# Mutations in a nanobody designed against a bacterial DUF4442 domain-containing protein

Target sequence: MKTTQTITLSDAQKKFLSQLANPSRFKLFLLSQVPMAFLAGVGLKELNGEQARISVPYRWLNKNPFRSMYFAVMSMAAEISTGTLALLAAHGHRPKVAGIVTGMEASFTKKATKLTTFVCQDGELLREAVEKCMQTQEPVKVRAKTIGTMKDGTEVATFYFEWSFKQKEKR

Starting nanobody (VHH) sequence: QVQLVESGGGLVQPRGSLRLSCAASGFDIYDARMSWYRQAPGKEREMVSTIYVQIDRINYSDSVKGRFTISRDNAKNTVYLHMNSLKPEDTAVYYCNARFGGRDPWGQGTQVTVSS

Structure prediction before any mutation:
Amino acid sequence: MKTTQTITLSDAQKKFLSQLANPSRFKLFLLSQVPMAFLAGVGLKELNGEQARISVPYRWLNKNPFRSMYFAVMSMAAEISTGTLALLAAHGHRPKVAGIVTGMEASFTKKATKLTTFVCQDGELLREAVEKCMQTQEPVKVRAKTIGTMKDGTEVATFYFEWSFKQKEKR
Amino acid sequence: QVQLVESGGGLVQPRGSLRLSCAASGFDIYDARMSWYRQAPGKEREMVSTIYVQIDRINYSDSVKGRFTISRDNAKNTVYLHMNSLKPEDTAVYYCNARFGGRDPWGQGTQVTVSS
């Protein structure tokens, strides 16, 4: 079975993806746009039209008092895994589309004591939400799921981020 | 224990109707792209219809557009395929598929046979 790959990205989106999917450029993007994430050592493992894999290291800056990763630092990496795909989905439209996080839920199942990678696989869902927003000219809310795992496969957290997409008014 | 169970298949005359059901367990269909696929003898499995439940965004293949309708009942965690104006070409095993959180489960399929 070949999974239908619905990466129907526009030329503008493909260009944006190629620039952002580079680990060095991703770090520069974080430094300029999300400096706290840069300081935390958030990194790109993989980005394509379907998924984003975003890592965050266990280190002194990121720890809590219980010898594990601070949940706010995990939340930041988790949000970026959904937010990178949301930015891609919203990129290059006329009129422009804006997206914001309007809610989140999280559950923590095990201590994160090593490098943790958050994987969001809702790229298609986010693009379809933007397409519906463009088609209906009404705001569209959608929640994206991201799961954090350590290298050994241990699942440590699950997050849902609610994204709201809205067409910007013309000027 | 993620599971998809299809039902409602059978033998039907041309221009007849059937409703297929896909009962999901182990996950909330609200979070998934739910799909119907079909595979006729000697052919590749093909997409029939998809629904992104959260945003009510539906797609149909050209071969079924206007004749088939996908719907859902979130309370029953179930997706339906309403098939009308059936043709012998619609004869196939129909499969329910879900995509959520990196998972891509399939049901075992239900046979639909449209006699000539």
């Amino acid at each position: 079975m070949k999974t239908t790959q619905t990466i129907t990205l526009s030329d503008a989106q493909k260009k944006f993806l190629s620039q952002l999917a580079n680990p060095s450029r991703f770090k520069l993007f974080l430094l300029s746009q999300v400096p706290m994430a840069f300081l935390a050592g958030v990194g790109l493992k993989e980005l394509n039209g379907e998924q984003a894999r975003i890592s965050v290291p266990y280190r002194w800056l990121n720890k809590n008092p219980f010898r594990s990763m601070y949940f706010a630092v995990m939340s930041m990496a988790a949000e970026i895994s959904t937010g990178t795909l949301a930015l891609l989905a919203a990129h290059g439209h006329r009129p422009k589309v804006a997206g914001i996080v309007t809610g989140m839920e999280a559950s923590f199942t095990k201590k994160a004591t090593k490098l943790t990678t958050f994987v969001c696989q809702d790229g298609e869902l986010l693009r379809e939400a933007v397409e519906k927003c463009m088609q209906t000219q009404e705001p569209v809310k959608v929640r994206a799921k991201t799961i954090g795992t350590m290298k050994d496969g241990t699942e440590v957290a699950t997050f849902y981020f609610e994204w709201s997409f809205k067409q910007k008014e013309k000027r | 224990q993620v599971q998809l169970v299809e039902s409602g298949g059978g033998l039907v005359q041309p221009r007849g109707s059937l409703r297929l059901s896909c009962a999901a367990s182990g996950f909330d269909i609200y979070d998934a792209r739910m799909s119907w696929y079909r595979q006729a003898p000697g052919k590749e499995r093909e997409m029939v219809s998809t629904i992104y439940v959260q945003i009510d965004r539906i797609n149909y293949s050209d071969s079924v557009k206007g004749r088939f309708t996908i719907s859902r009942d979130n309370a029953k965690n179930t997706v339906y395929l309403h098939m009308n104006s059936l043709k012998p070409e619609d004869t196939a095993v129909y499969y329910c598929n879900a995509r959520f959180g990196g998972r891509d489960p399939w049901g075992q399929g239900t046979q639909v046979t449209v006699s000539s």

The site on the DUF4442 protein comprised a helical face running from Glu124 to Gln135, a strand segment from Lys141 to Arg143, and loop residues at the N terminus and at Glu50. Numbering is sequential along each chain and follows no antibody scheme. All structures and binding effects described here were computed, not measured.

In the starting binder, CDR1 residues Tyr30 and Asp31 met target Arg143, while Arg33 paired with target Glu124. CDR2 lay across the helix and strand through Tyr52, Gln54, Ile55 and Arg57, and Arg99 in CDR3 paired with target Glu50 and Glu124. Each variant was made from, and compared with, the best design so far, termed the working design.

## Y52R/D104Q

The predicted binding call for Y52R/D104Q was a gain. Binder Tyr52 had hydrogen-bonded to target Glu124 and packed against the helix. Arg52 formed salt bridges with both Glu124 and Glu128 while still packing on Leu125 and Glu128. Position 104 in CDR3 made no persistent contact before or after. A positive charge between the glutamates was a plausible cause, although the mutations were not separated. Both entered the working design.

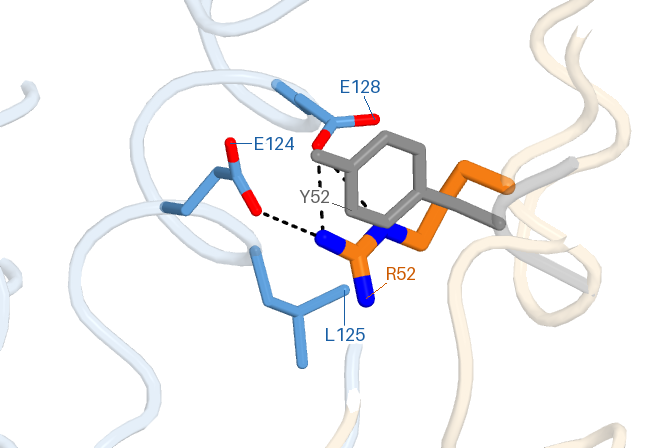
Y52R beside target Glu124, Leu125 and Glu128, with the old side chain gray, the new one orange and target residues blue. The close-ups each come from a single predicted structure, whose polar contacts are dashed; only those that persist from model to model count as bonds in the text.

## R33T/R52N

In the R33T/R52N variant, predicted recognition of the target was much poorer. Each binder arginine had paired with target Glu124 and Glu128, and their replacements were short and neutral. No reliable pose emerged, so the loss could not be assigned to either mutation.

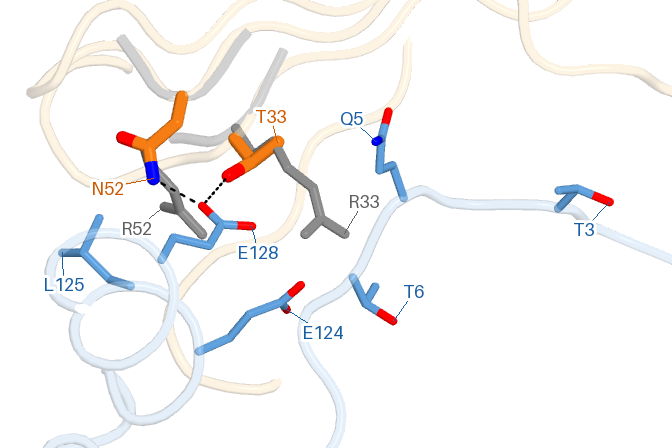
R33T/R52N with target Gln5, Glu124, Leu125 and Glu128.

## R52N

R52N alone sent predicted affinity sharply down. Binder Asn52 hydrogen-bonded to target Glu128 but lost the salt bridges and the packing on Leu125. A short amide apparently could not replace arginine's charge and reach, even with Arg33 present.

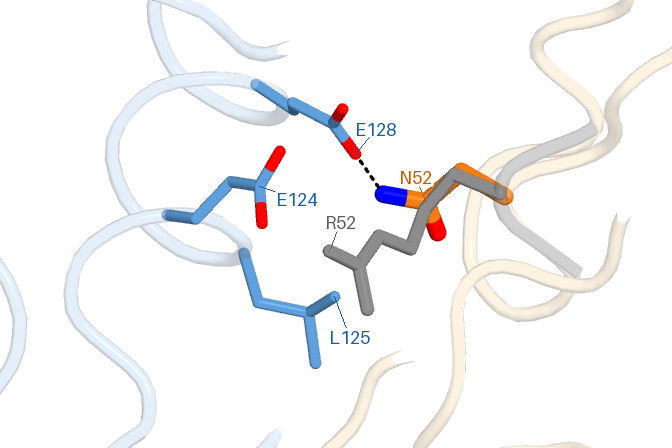
R52N with target Glu124, Leu125 and Glu128.

## D28T/Q54N

For D28T/Q54N, binding was expected to fall steeply. Binder position 28 in CDR1 had no lasting contact with either side chain. Asn54, like Gln54, packed on target Leu125 and hydrogen-bonded to the Arg143 backbone. Neighboring Ile55 exchanged packing on target Lys132 for Leu125 and Ala129, but the contacts did not explain so large a loss.

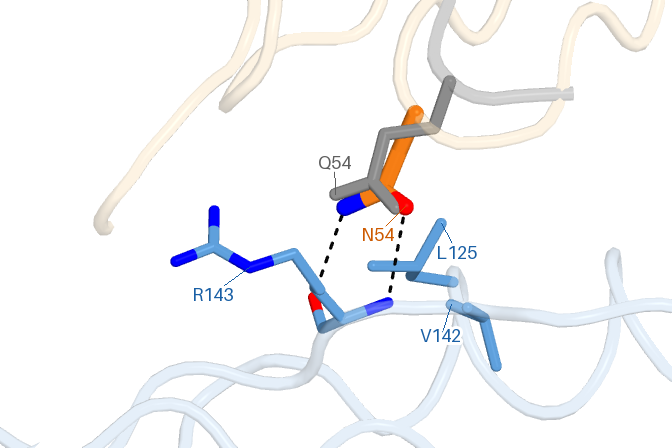
Q54N with target Leu125, Val142 and Arg143.

## Q54Y

The Q54Y variant was predicted to engage the target far less strongly than the working design did, and it gave no dependable pose. Binder Gln54 had spanned target Leu125 and the Arg143 backbone, where a rigid ring may have been hard to accommodate.

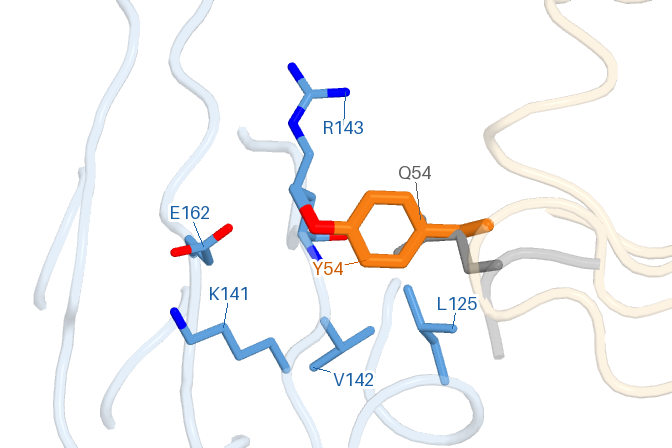
Q54Y with target Leu125, Lys141, Val142 and Arg143.

## R52I

The computed call for R52I was a loss. Binder Ile52 packed on target Glu128 but formed no salt bridges and no longer reached Leu125. Hydrophobic contact alone seemed a poor match for this acidic patch.

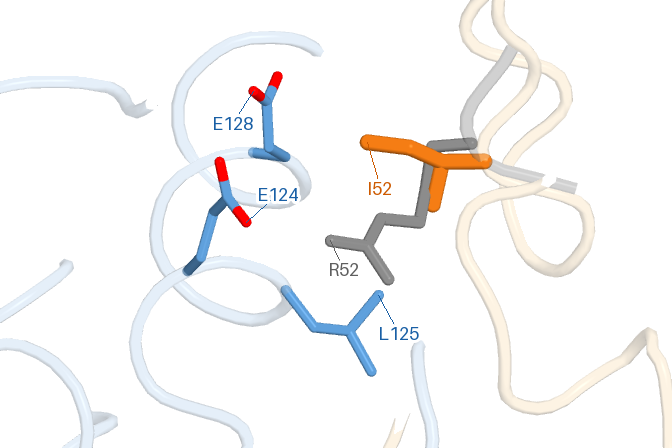
R52I with target Glu124, Leu125 and Glu128.

## R33H

With R33H, predicted recognition was essentially intact. Binder Arg33 had packed on target Gln5 and paired with Glu124 and Glu128, whereas His33 only grazed Glu128. Those salt bridges appeared dispensable, perhaps because Arg52 served the same glutamates. The working design kept Arg33.

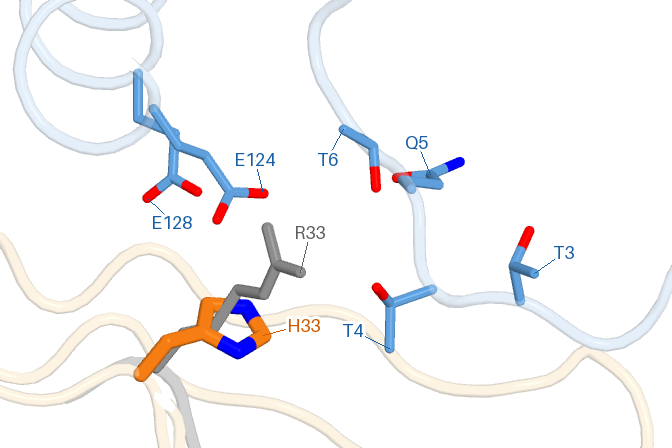
R33H with target Gln5, Glu124 and Glu128.

## R57F

R57F moved predicted affinity up. Binder Arg57 had packed on target Ile7 and Glu128, forming a salt bridge with the latter. Phe57 gave up the charge pair but extended the packing to Glu131, Lys132 and Gln135, and binder Ile55 regained contact with Ala129 and Val142. The ring probably benefited from lying against the aliphatic portions of these long polar side chains. R57F joined the working design.

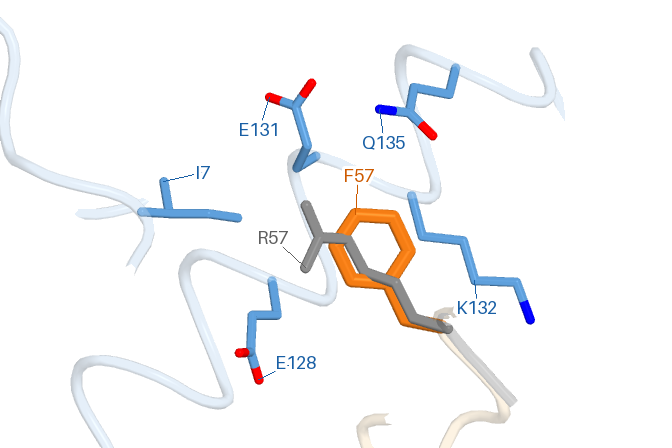
R57F with target Ile7, Glu128, Glu131, Lys132 and Gln135.

## R33N/R99N

For R33N/R99N, binding was expected to fall. In the working design, binder Arg33 now hydrogen-bonded to the target's Gln5 backbone and paired with Glu128; Asn33 made only a hydrogen bond to Glu128. Asn99 scarcely reached Glu124, the salt-bridge partner of Arg99. The earlier tolerance of His33 pointed toward position 99, but R99N was not tested alone.

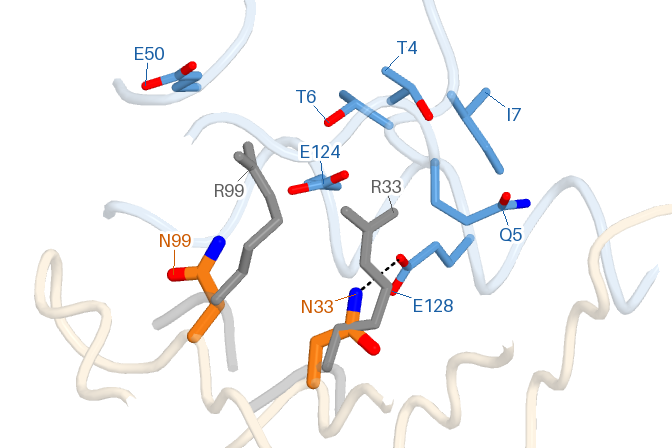
R33N/R99N with target Gln5, Glu50, Glu124 and Glu128.

## I55T/N59D

The I55T/N59D variant engaged the target much less strongly in the prediction, and its pose shifted. Binder Thr55 kept the main-chain hydrogen bond to target Lys132 but lost isoleucine's packing on Glu128, Ala129 and Val142. Asp59 hydrogen-bonded to target Thr4, whereas Asn59 had only brushed Gln135. Lost hydrophobic packing was a likely contributor, though the added negative charge may also have mattered.

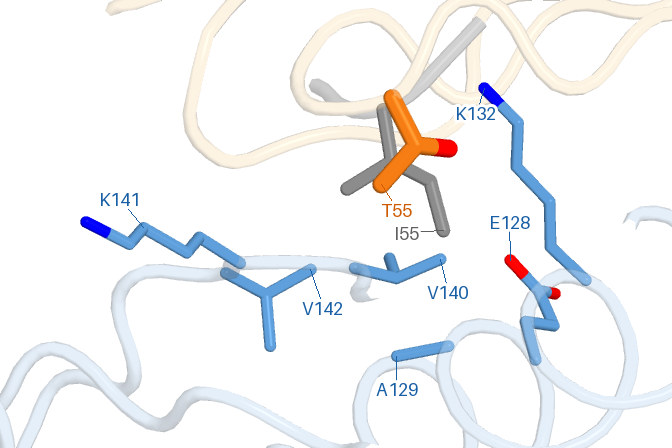
I55T with target Glu128, Ala129, Lys132 and Val142.

## R33S

The predicted call for R33S was no appreciable change. Binder Ser33 held no stable contact, giving up arginine's interactions with target Gln5 and Glu128. As with histidine, the result suggested that position 33 contributed little. Arg33 was retained.

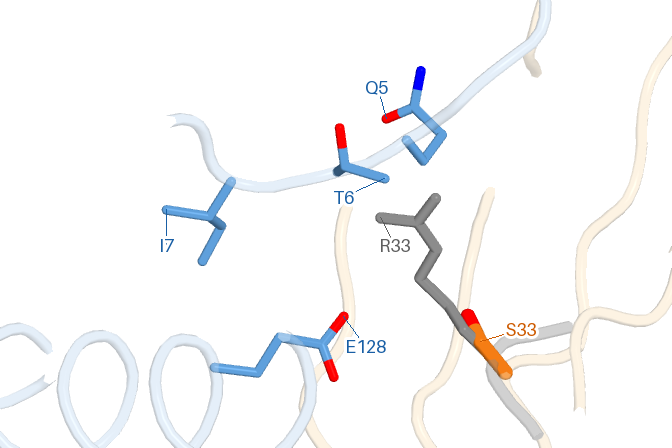
R33S with target Gln5, Thr6, Ile7 and Glu128.

## R33W/R52Y

In the R33W/R52Y variant, predicted recognition was far poorer, and no placement could be trusted. Binder position 52 returned to its starting tyrosine, removing the charge that had paired with target Glu124 and Glu128. Tryptophan added bulk nearby, and the two effects could not be distinguished.

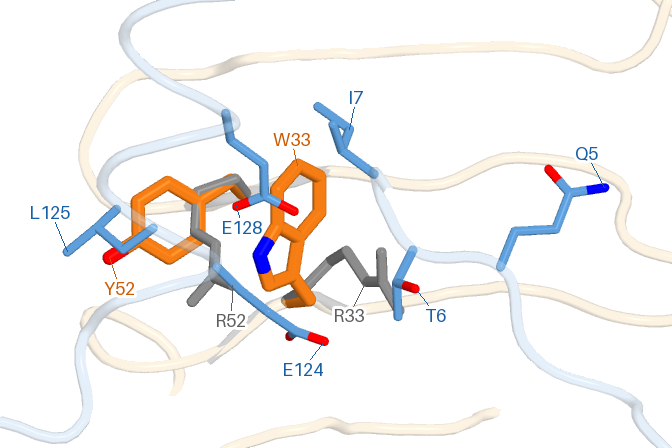
R33W/R52Y laid onto the working design's pose, with target Gln5, Glu124, Leu125 and Glu128.

## F57L/G101D

Predicted affinity went down with F57L/G101D. Of the target surface covered by binder Phe57, Leu57 retained only Glu128, and Ile55 lost Ala129 and Val142. In CDR3, Asp101 formed a salt bridge with target Lys145 where glycine had made no lasting contact. The new pair apparently did not make up for the reduced packing.

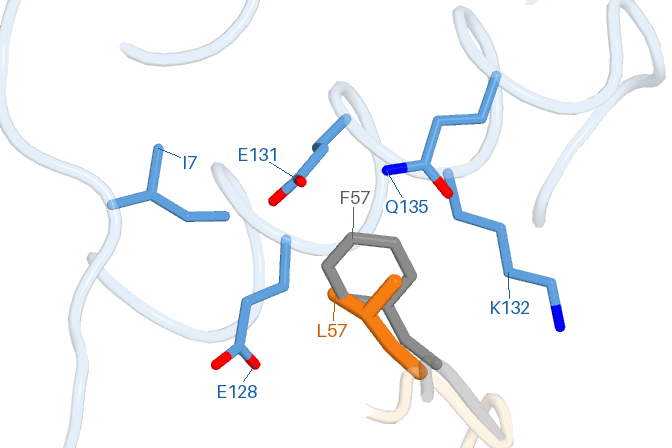
F57L with target Ile7, Glu128, Glu131, Lys132 and Gln135.

## R52V

For R52V, binding was expected to drop markedly. Binder Val52 packed only on target Glu128, and Phe57 lost its contact with target Ile7. Like asparagine and isoleucine, valine lacked the length and charge that seemed necessary to pair with both glutamates.

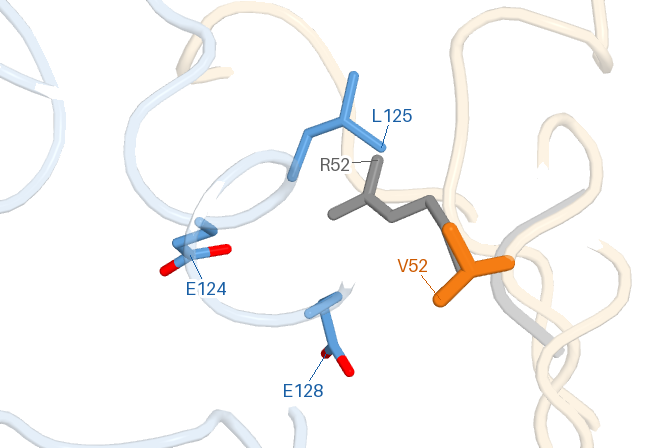
R52V with target Glu124, Leu125 and Glu128.

## Q54W

The Q54W variant was predicted to bind far less strongly than the working design and yielded no reliable pose. Binder Gln54 had packed between target Leu125 and Arg143 while hydrogen-bonding to the strand. As with tyrosine, the ring may have been too bulky.

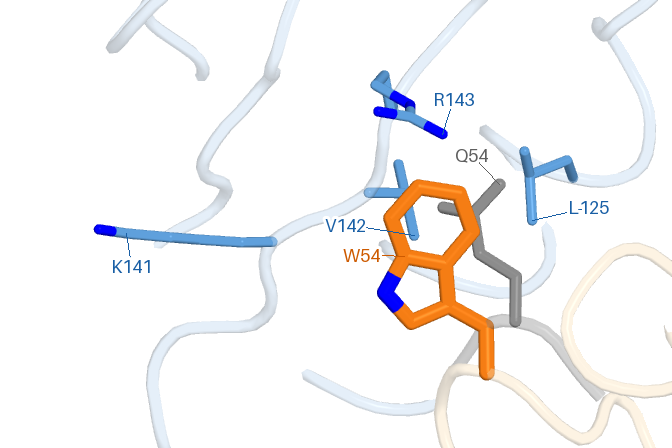
Q54W with target Leu125, Lys141, Val142 and Arg143.

## F57M

The computed call for F57M was a loss. Binder Met57 packed on target Glu128 and Glu131 but not Ile7, Lys132 or Gln135, and Ile55 again lost Ala129 and Val142. A flexible chain seemed unable to reproduce the ring's broad coverage.

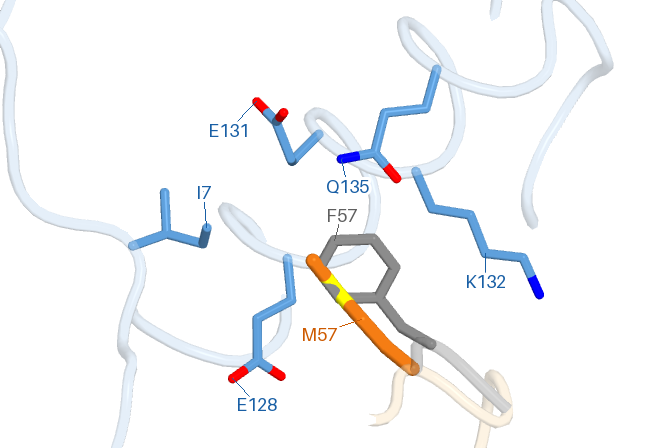
F57M with target Ile7, Glu128, Glu131, Lys132 and Gln135.

## F57L

With F57L alone, predicted recognition was much poorer. Binder Leu57 packed on target Glu128 and Lys132 but lost Ile7, Glu131 and Gln135, again suggesting that hydrophobicity alone was insufficient. The milder loss with F57L/G101D suggested that Asp101 had partly compensated.

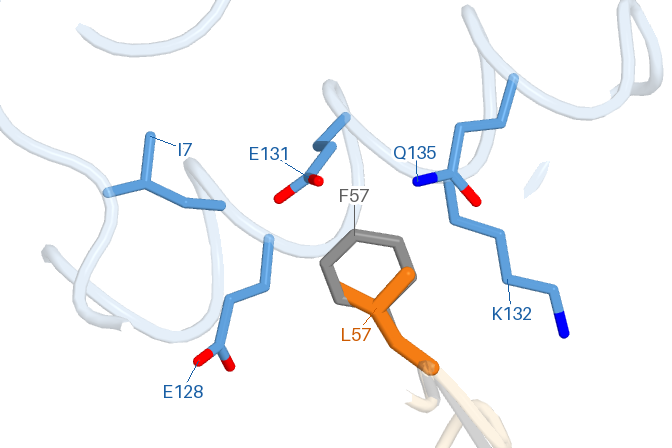
F57L with target Ile7, Glu128, Glu131, Lys132 and Gln135.

## Q54F

Q54F sent predicted affinity steeply down. Binder Phe54 packed on target Val142, which Ile55 no longer touched, and lost glutamine's contacts with Leu125 and Arg143, including the backbone hydrogen bond. The ring could not donate that bond and may have crowded its neighbor.

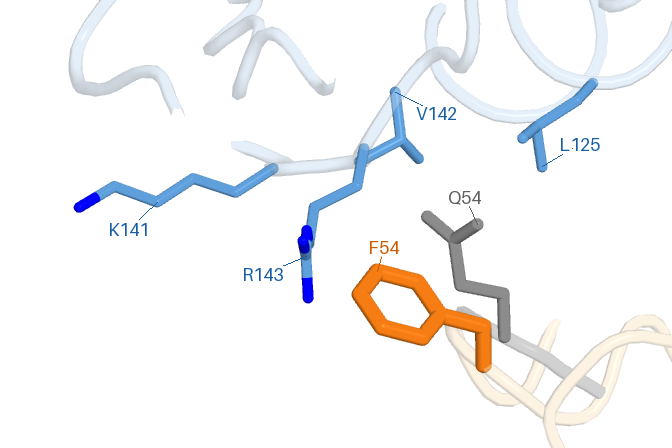
Q54F with target Leu125, Lys141, Val142 and Arg143.

## The final design and the target's preferences

The best design carried Y52R/R57F/D104Q and was predicted to bind far better than the starting nanobody, with a confidently modelled interface.

Final sequence: QVQLVESGGGLVQPRGSLRLSCAASGFDIYDARMSWYRQAPGKEREMVSTIRVQIDFINYSDSVKGRFTISRDNAKNTVYLHMNSLKPEDTAVYYCNARFGGRQPWGQGTQVTVSS

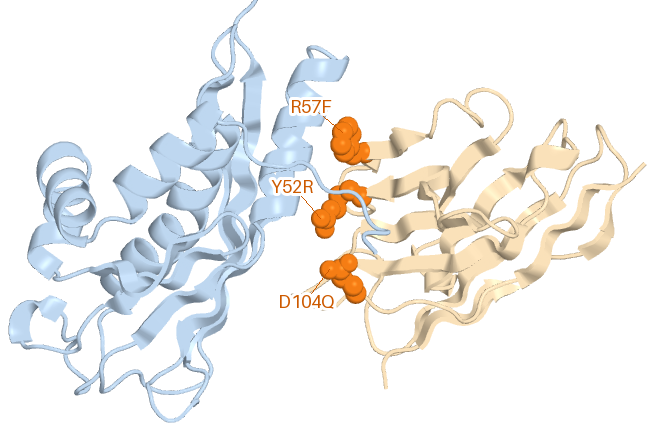
The final complex, with the target pale blue, the binder pale orange and side chains differing from the start as orange spheres.

In this model, binder framework residues Tyr37, Glu44 and Met47 met the target's N terminus, and Gln104 hydrogen-bonded to target Thr4. None of these contacts was tested individually.

The predictions placed the main demands on CDR2. They favored arginine at binder position 52, pairing with target Glu124 and Glu128, and phenylalanine at 57, covering Ile7 and the helix from Glu128 to Gln135. At 54 they favored glutamine, linking Leu125 to the Arg143 backbone; even asparagine, which kept those contacts, fared poorly alongside D28T. Double mutations gave weaker support for hydrophobic Ile55 against target Ala129 and Val142, and for Arg99 against Glu124. Position 33 tolerated histidine or serine. The predictions disfavored shorter, uncharged side chains at 52, aromatic rings at 54, and leucine or methionine in place of the ring at 57.